Side-chain choices for a nanobody against an Aspergillus stress-response A/B barrel protein

The nanobody covers a helix, the loop that follows it and an adjoining strand on its target, a stress-response A/B barrel domain-containing protein from Aspergillus.

Target sequence: MPPITRVVQIQFKDGVDADTRRTTLEKVRAMKVNCLSRETGQPYIQSIKVGKDVSPEPLNNGFTHQFILEFNSEADRDYYSSRDPAHQAVIAGLGPVLEKIQILDIIDGEI

Starting nanobody: QVQLQESGGGLVQAGGSLRLSCAASGRLSSFFFVGWYRQAPGKERELVATIIRTGVAYYADSVRGRFTIARDNAKNTVYLQMNSLNPEDTAVYYCNALRLLVSSGRMYNYWGQGTQVTVSS

Predicted structure:
């Protein structure tokens, strides 16, 4: 089963202050240790990168931040997307503060 | 426009149970998830429980094992069964729903007006 790379782009609502943005993103990063496999009880996300857009081109379409997650398999990505209660709690916290979200998944080298 | 209406709050003795209901004016199945928050006097609003479209539930550590969230799409209603209540559960409980527009990625967040739960010792 090939690894999956997930890219999530978000736009914070204009009125969300810097401290709220920071704590929200810290909760996203904490999923690395908080998202646990039901089968093993262990963390299953291989890495999470979280950051503000620093691209110089005016091509970000209003997105302010990005997360990049690495999964060992489609099964781990599917569990994350549909079943993981720790991920669900993070999404609940995003609802009040996000304007929009965009998600793309890839298998490296598949075109 | 979506409206959320809570009911079922009230006064209960410690150790007792209450069942909160949240009725939605729109189709409940159109929401990515629905859930409950609470706010005690002088405290920040905190997440209590959520349930996503697939039926997976999340619970805050403080209520895990005592509270159960369920959704009934046919009745457009979300329930919070609260058992083994203690005085620290005293708060206004708010229903919350998140809609994600698939075509644009826009997120819309809806709140009810709240229902008071008071647990006496």
């Amino acid at each position: 089963m090939p690894p999956i790379t997930r890219v999530v782009q978000i736009q914070f609502k204009d009125g969300v202050d810097a401290d709220t943005r920071r704590t929200t993103l810290e909760k996203v990063r904490a999923m690395k240790v908080n998202c646990l496999s039901r089968e093993t009880g262990q963390p299953y996300i291989q890495s999470i990168k979280v950051g503000k857009d620093v691209s110089p081109e005016p091509l970000n379409n209003g997105f302010t931040h990005q997360f990049i997650l690495e999964f060992n398999s489609e099964a781990d990505r599917d569990y994350y997307s549909s079943r993981d209660p720790a991920h669900q709690a993070v999404i609940a916290g995003l609802g009040p503060v996000l304007e929009k979200i965009q998600i793309l998944d890839i298998i490296d080298g598949e075109i | 426009q979506v409206q959320l209406q809570e009911s079922g709050g009230g006064l209960v003795q410690a150790g007792g149970s209450l069942r909160l209901s949240c009725a939605a004016s729109g189709r409940l199945s159109s929401f990515f998830f629905v859930g409950w928050y609470r706010q005690a006097p002088g405290k920040e609003r905190e997440l209590v429980a959520t349930i996503i479209r697939t039926g997976v539930a999340y619970y805050a550590d403080s209520v895990r094992g005592r509270f159960t969230i369920a959704r009934d799409n046919a009745k457009n209603t979300v329930y919070l069964q609260m058992n083994s209540l203690n005085p620290e559960d005293t708060a206004v409980y708010y229903c919350n729903a998140l809609r994600l527009l698939v075509s644009s990625g826009r997120m819309y967040n809806y709140w009810g007006q709240g229902t008071q739960v008071t647990v006496s010792s």

Numbering runs sequentially along each chain, without an antibody scheme. Initially the binder's CDR1 and CDR2 meet the target helix around Q88 to A92, while CDR3 lies along the target strand from E99 to I101. All structures and binding effects are computational predictions, not measurements. Each trial substitutes binder residues in the parent, the best design so far.

Trial 1 combines L100→Y and G105→F in CDR3. The leucine packs against target I101, and the glycine forms a backbone hydrogen bond with it. The predicted result is equivalent binding, so the parent stays. Y100 adds a hydrogen bond to the I101 backbone and F105 reaches target K100 and Q102, but binder M107 loses touch with I101, perhaps offsetting the gains.

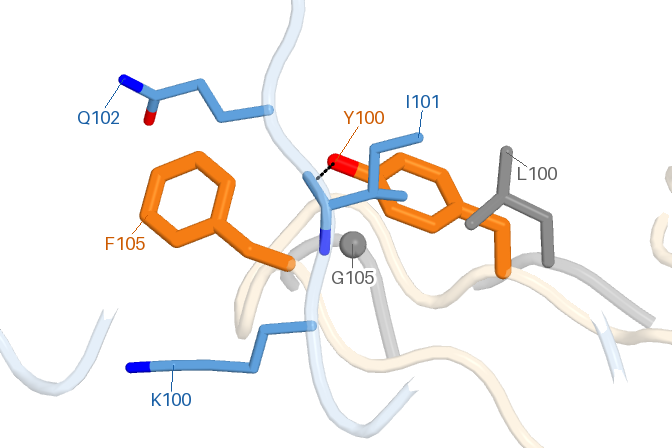
G105→F and L100→Y beside target K100, I101 and Q102, with old side chains gray, new ones orange and target residues blue. Here and below, any dashes link polar atoms that lie close in one sampled model; the text goes by what most predictions agree on, which may be fewer bonds.

Trial 2 makes V56→I in CDR2, where valine touches target R83 and hydrogen-bonds through its backbone to Q88. With isoleucine, the binder likely ranks below the parent. No reliable pose emerges, so crowding by the extra carbon is only a guess.

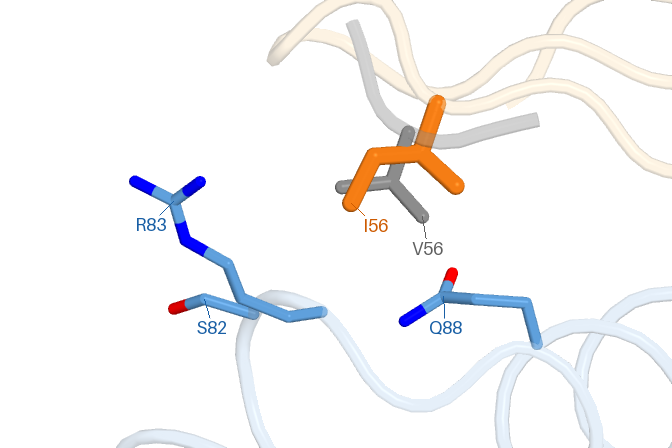
V56→I near target S82, R83 and Q88.

Trial 3 makes F33→Y in CDR1, whose ring rests on target I91 and A92. Modeling suggests that the binder loses affinity. Its placement becomes uncertain, possibly because a hydroxyl is costly to bury against this nonpolar patch.

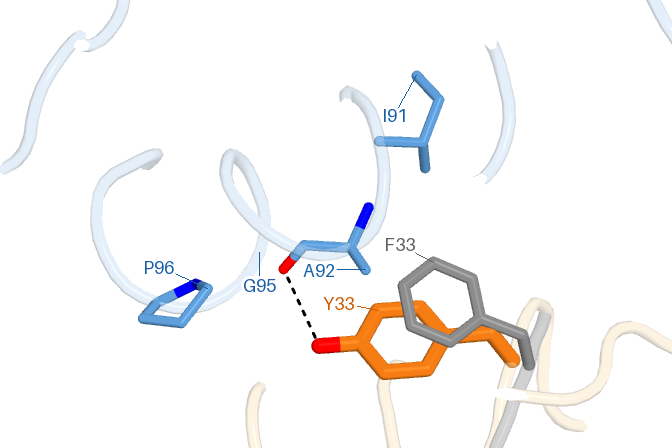
F33→Y near target I91, A92, G95 and P96.

Trial 4 pairs T54→S in CDR2 with L98→R in CDR3. The threonine hydrogen-bonds to the backbone of target S82, and the leucine lies against G95. The variant should bind much more tightly, and it becomes the parent. The pose shifts: S54 hydrogen-bonds to target Q88, and R98 to the backbone of target G95 and L98, despite the like charge of target K13 nearby. Binder F33 spreads onto L94 and G95 and framework L47 meets P96, while framework Y37 loses its bond to A92. Arginine is well suited to donating hydrogen bonds to carbonyls at a helix end, but neither substitution can be credited alone.

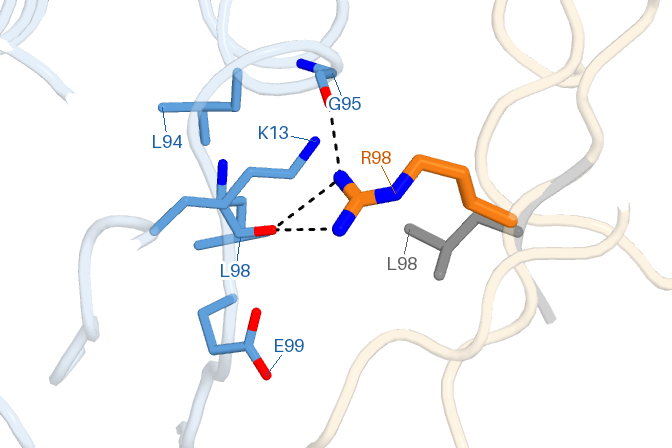
L98→R near target K13, L94, G95, L98 and E99, with the old binder laid onto the new pose.

Trial 5 makes R98→H, replacing the arginine that bonds to the backbone of target G95 and L98. Predicted binding is far worse than the parent's, and no dependable pose is found. Histidine probably lacks the reach and the multiple donors of arginine.

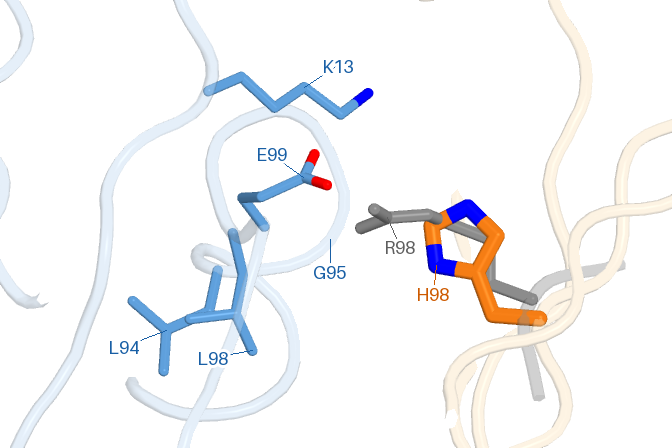
R98→H, overlaid on the parent's pose, near target K13, L94, G95, L98 and E99.

Trial 6 combines F33→K and V56→N. The phenylalanine covers target I91, A92, L94 and G95, and the valine now touches Q88 and A89. With both changes, the binder likely ranks far below the parent. The model cannot place it with confidence. Each change puts a polar group where a nonpolar one packed, so either could be responsible.

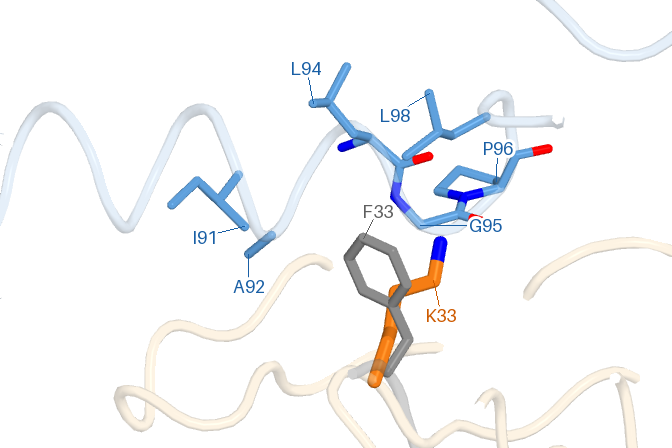
F33→K, overlaid on the parent's pose, near target I91, A92, L94, G95, P96 and L98.

Trial 7 pairs F32→I in CDR1 with S54→F. The old phenylalanine contacts target I91, and the serine hydrogen-bonds to Q88. Modeling suggests a loss of affinity. I32 makes no lasting contact, and F54 leans on Q88 without a hydrogen bond. Either loss could account for the decline.

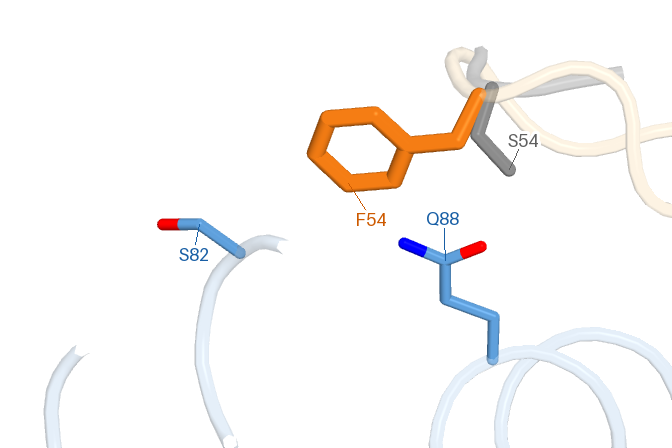
S54→F near target S82 and Q88.

Trial 8 makes M107→P in CDR3. The methionine packs against target L98 and E99 and forms a backbone hydrogen bond with E99. The proline variant should bind far less tightly than the parent. P107 disengages, and binder G105 loses its bond to I101, although binder Y108 gains one to E99. Proline has no backbone NH and constrains the chain, which probably disrupts the pairing with the target strand.

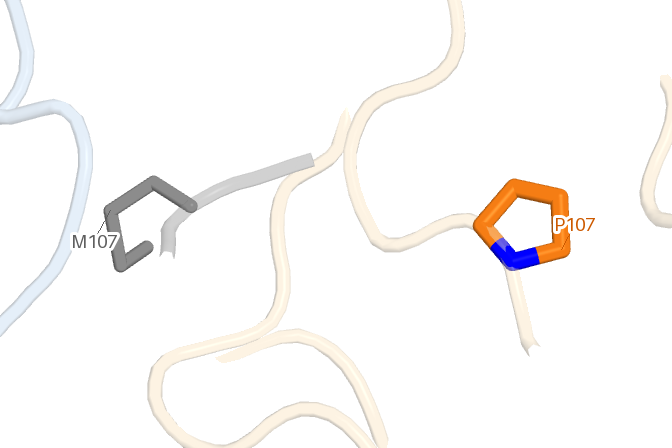
M107→P, with the old binder laid onto the new pose.

Trial 9 tries M107→L at the same site against target L98 and E99. The prediction is better binding, and this variant becomes the parent. L107 keeps the backbone bond to E99 and the packing on target L98. No contact is added, but the less flexible leucine may fit that nonpolar neighbor at a lower entropic cost.

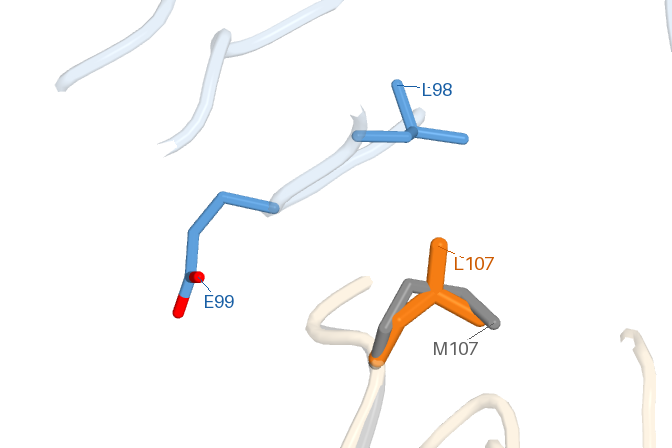
M107→L beside target L98 and E99.

Trial 10 makes S54→L, removing the hydroxyl that bonds to target Q88. With leucine, the binder likely ranks below the parent. L54 still touches Q88, but nonpolar packing seems a poor substitute for a hydrogen bond to this glutamine.

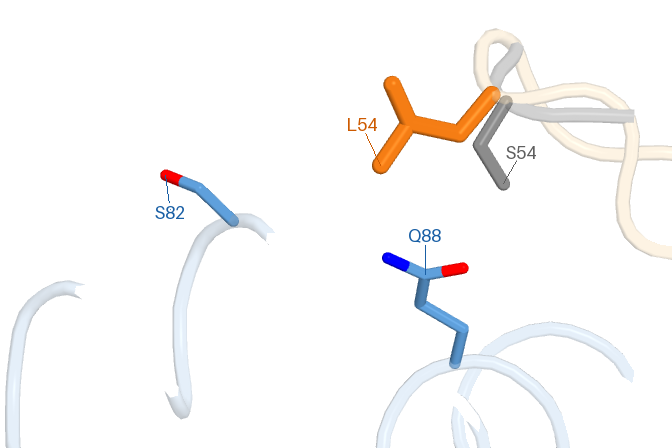
S54→L near target S82 and Q88.

Trial 11 makes I52→T in CDR2, where isoleucine spans target Q88, I91 and A92. Modeling suggests that affinity falls. T52 keeps I91 and A92 but no longer reaches Q88, and a smaller, more polar side chain probably covers the helix less well.

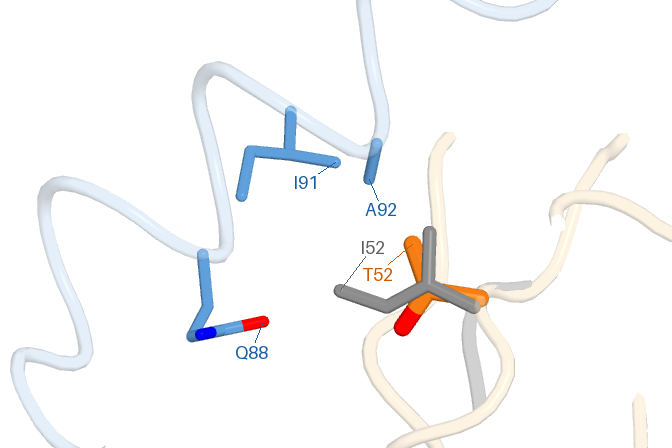
I52→T against target Q88, I91 and A92.

Trial 12 makes Y58→V in CDR2, whose ring lies over target A92 and G93. The variant should bind less tightly than the parent. Valine touches the same residues, so the contacts do not explain the drop, although a broad ring may cover these small residues more fully.

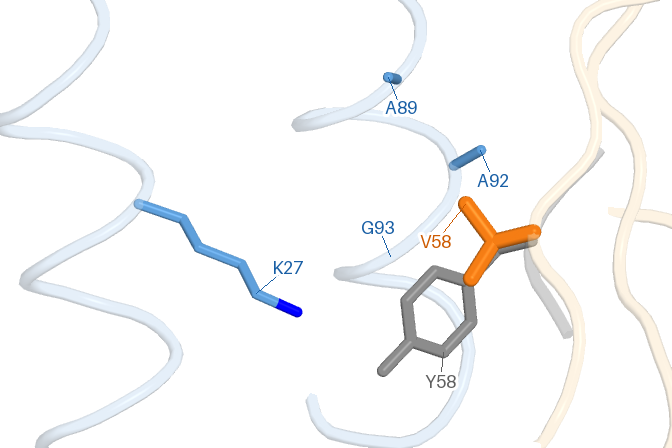
Y58→V near target K27, A89, A92 and G93.

Trial 13 replaces the same ring over target A92 and G93 through Y58→S. Predicted binding is far worse than the parent's. Serine reaches only A92. Taken with valine, this suggests that affinity declines as the side chain offers less nonpolar surface.

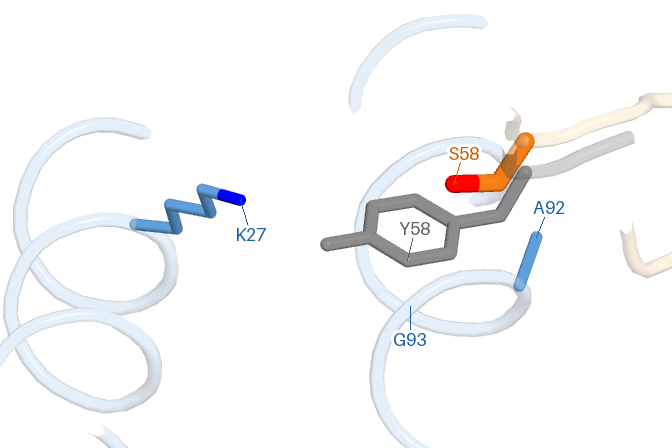
Y58→S near target K27, A92 and G93.

Trial 14 combines S54→Y and L107→R. The serine bonds to target Q88, while the leucine packs on target L98 and pairs its backbone with E99. With both, the binder likely ranks far below the parent. Y54 merely rests on Q88, R107 holds no stable contact, and binder G105 loses its bond to I101. Both sites appear disturbed, and their shares cannot be separated.

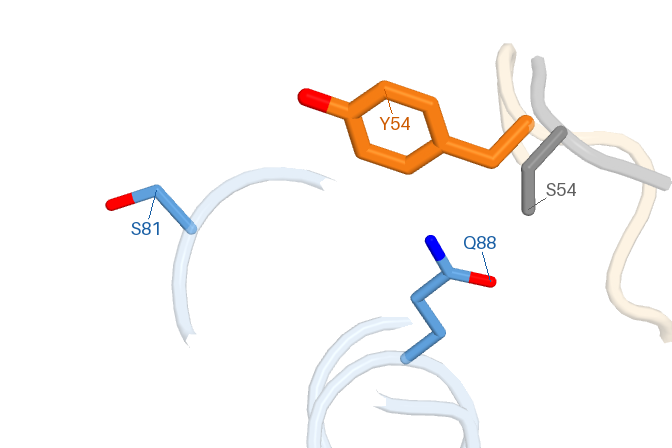
S54→Y near target S81 and Q88.

Trial 15 makes F32→M, at a position that only grazes target I91. Modeling suggests that the binder gains affinity, and the variant becomes the parent. Methionine touches I91 just as lightly, so the contacts leave the gain unexplained.

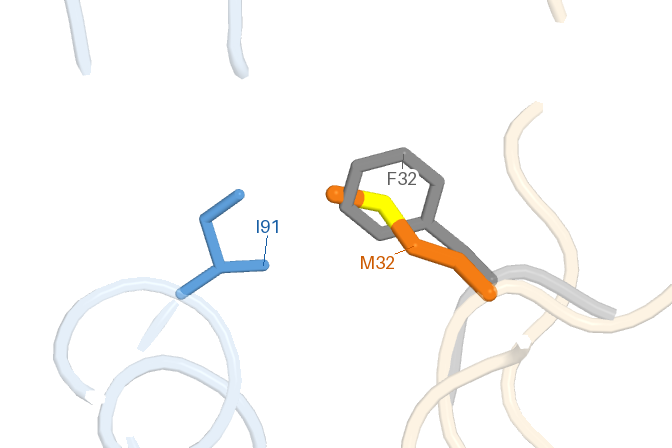
F32→M near target I91.

Trial 16 makes F33→L, replacing the ring that covers target I91, A92, L94 and G95. The variant should bind less tightly than the parent. Leucine touches only G95 and P96, although binder T50 gains a bond to the A92 backbone. Nonpolar character alone seems insufficient without the breadth of the ring.

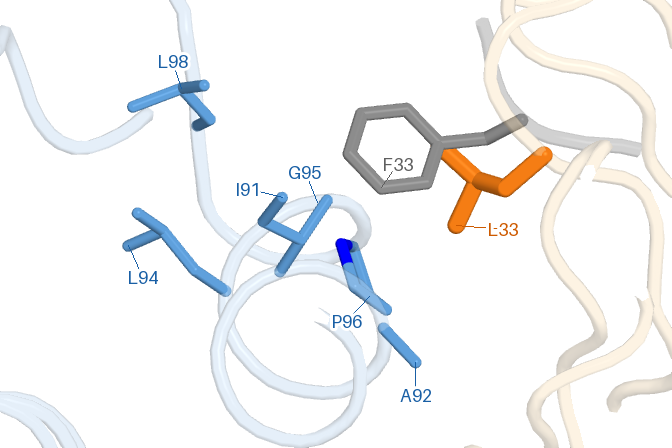
F33→L near target I91, A92, L94, G95, P96 and L98.

Trial 17 pairs Y58→G with L107→V. The tyrosine covers target A92 and G93, and the leucine engages target L98 and E99. The predicted outcome is far worse binding, with no well-defined pose. Losing the ring fits the earlier trend at binder position 58, but the effect of valine is not isolated.

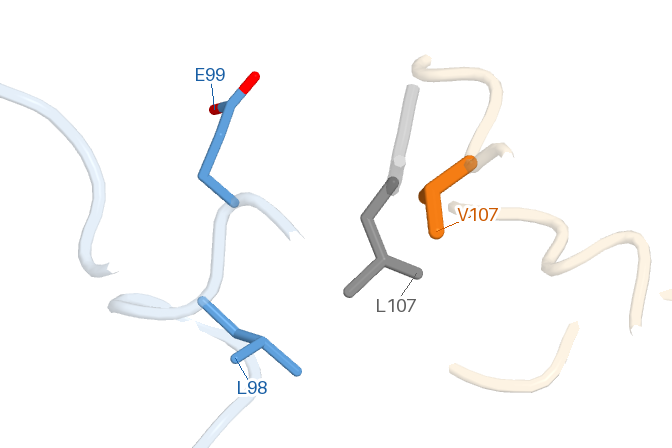
L107→V, overlaid on the parent's pose, near target L98 and E99.

Trial 18 combines M32→F with R106→K in CDR3. The methionine brushes target I91, and the arginine forms a salt bridge with E99 and packs on K100. With these changes, the binder likely ranks below the parent. F32 makes no consistent contact, while K106 preserves the arginine's interactions. Reversing the gain of trial 15 could explain the decline without any penalty from lysine.

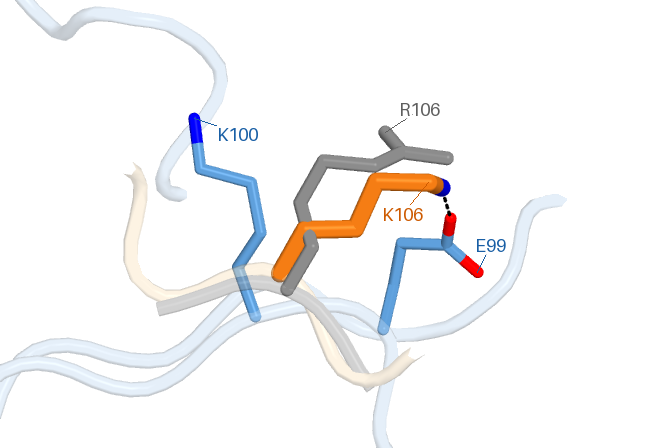
R106→K beside target E99 and K100.

Trial 19 makes G105→S, where glycine forms a backbone hydrogen bond with target I101. Modeling suggests that the binder retains its affinity, and the parent stays. Serine keeps that bond and adds one to target Q102, with no evident benefit. As in trial 1, the backbone seems to matter more here than the side chain.

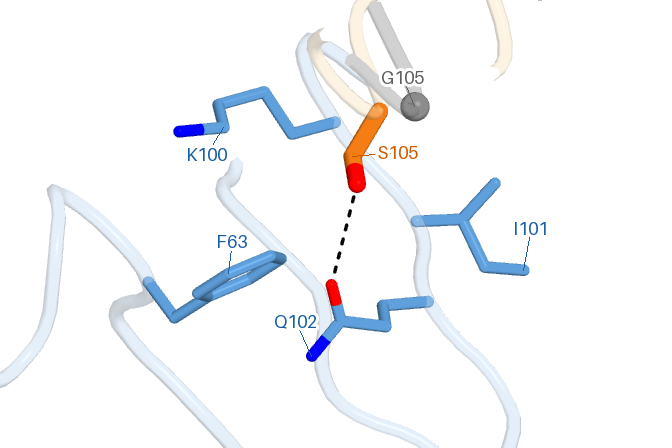
G105→S near target F63, K100, I101 and Q102.

The best design overall comes from trial 15 and carries F32→M, T54→S, L98→R and M107→L. It is predicted to bind far better than the starting nanobody, with a confidently modeled interface.

Final nanobody: QVQLQESGGGLVQAGGSLRLSCAASGRLSSFMFVGWYRQAPGKERELVATIIRSGVAYYADSVRGRFTIARDNAKNTVYLQMNSLNPEDTAVYYCNARRLLVSSGRLYNYWGQGTQVTVSS

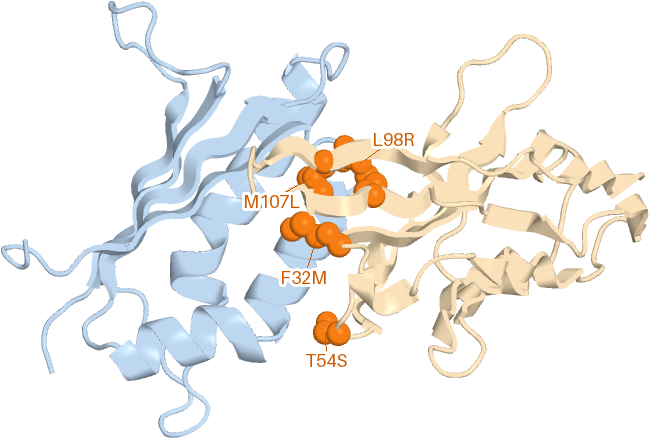
The final complex, with the target pale blue, the binder pale orange and side chains that differ from the start as orange spheres.

On the target helix from Q88 to G95, the predictions favor broad, largely nonpolar cover from binder F33, I52, V56 and Y58, with a small hydrogen-bonding serine at binder position 54 facing Q88. At the helix end, they favor binder R98 bonded to the backbone of target G95 and L98. Along the target strand, they favor backbone pairing through binder positions 105 and 107, with leucine at 107 against target L98 and a positive residue at 106 beside target E99. Binder position 105 tolerates variation, and methionine is preferred to phenylalanine at 32 for reasons that remain unclear. The predictions disfavor shrinking binder residues 33, 52 or 58, adding polar groups at 33, and placing bulky side chains at 54, histidine at 98 or proline at 107.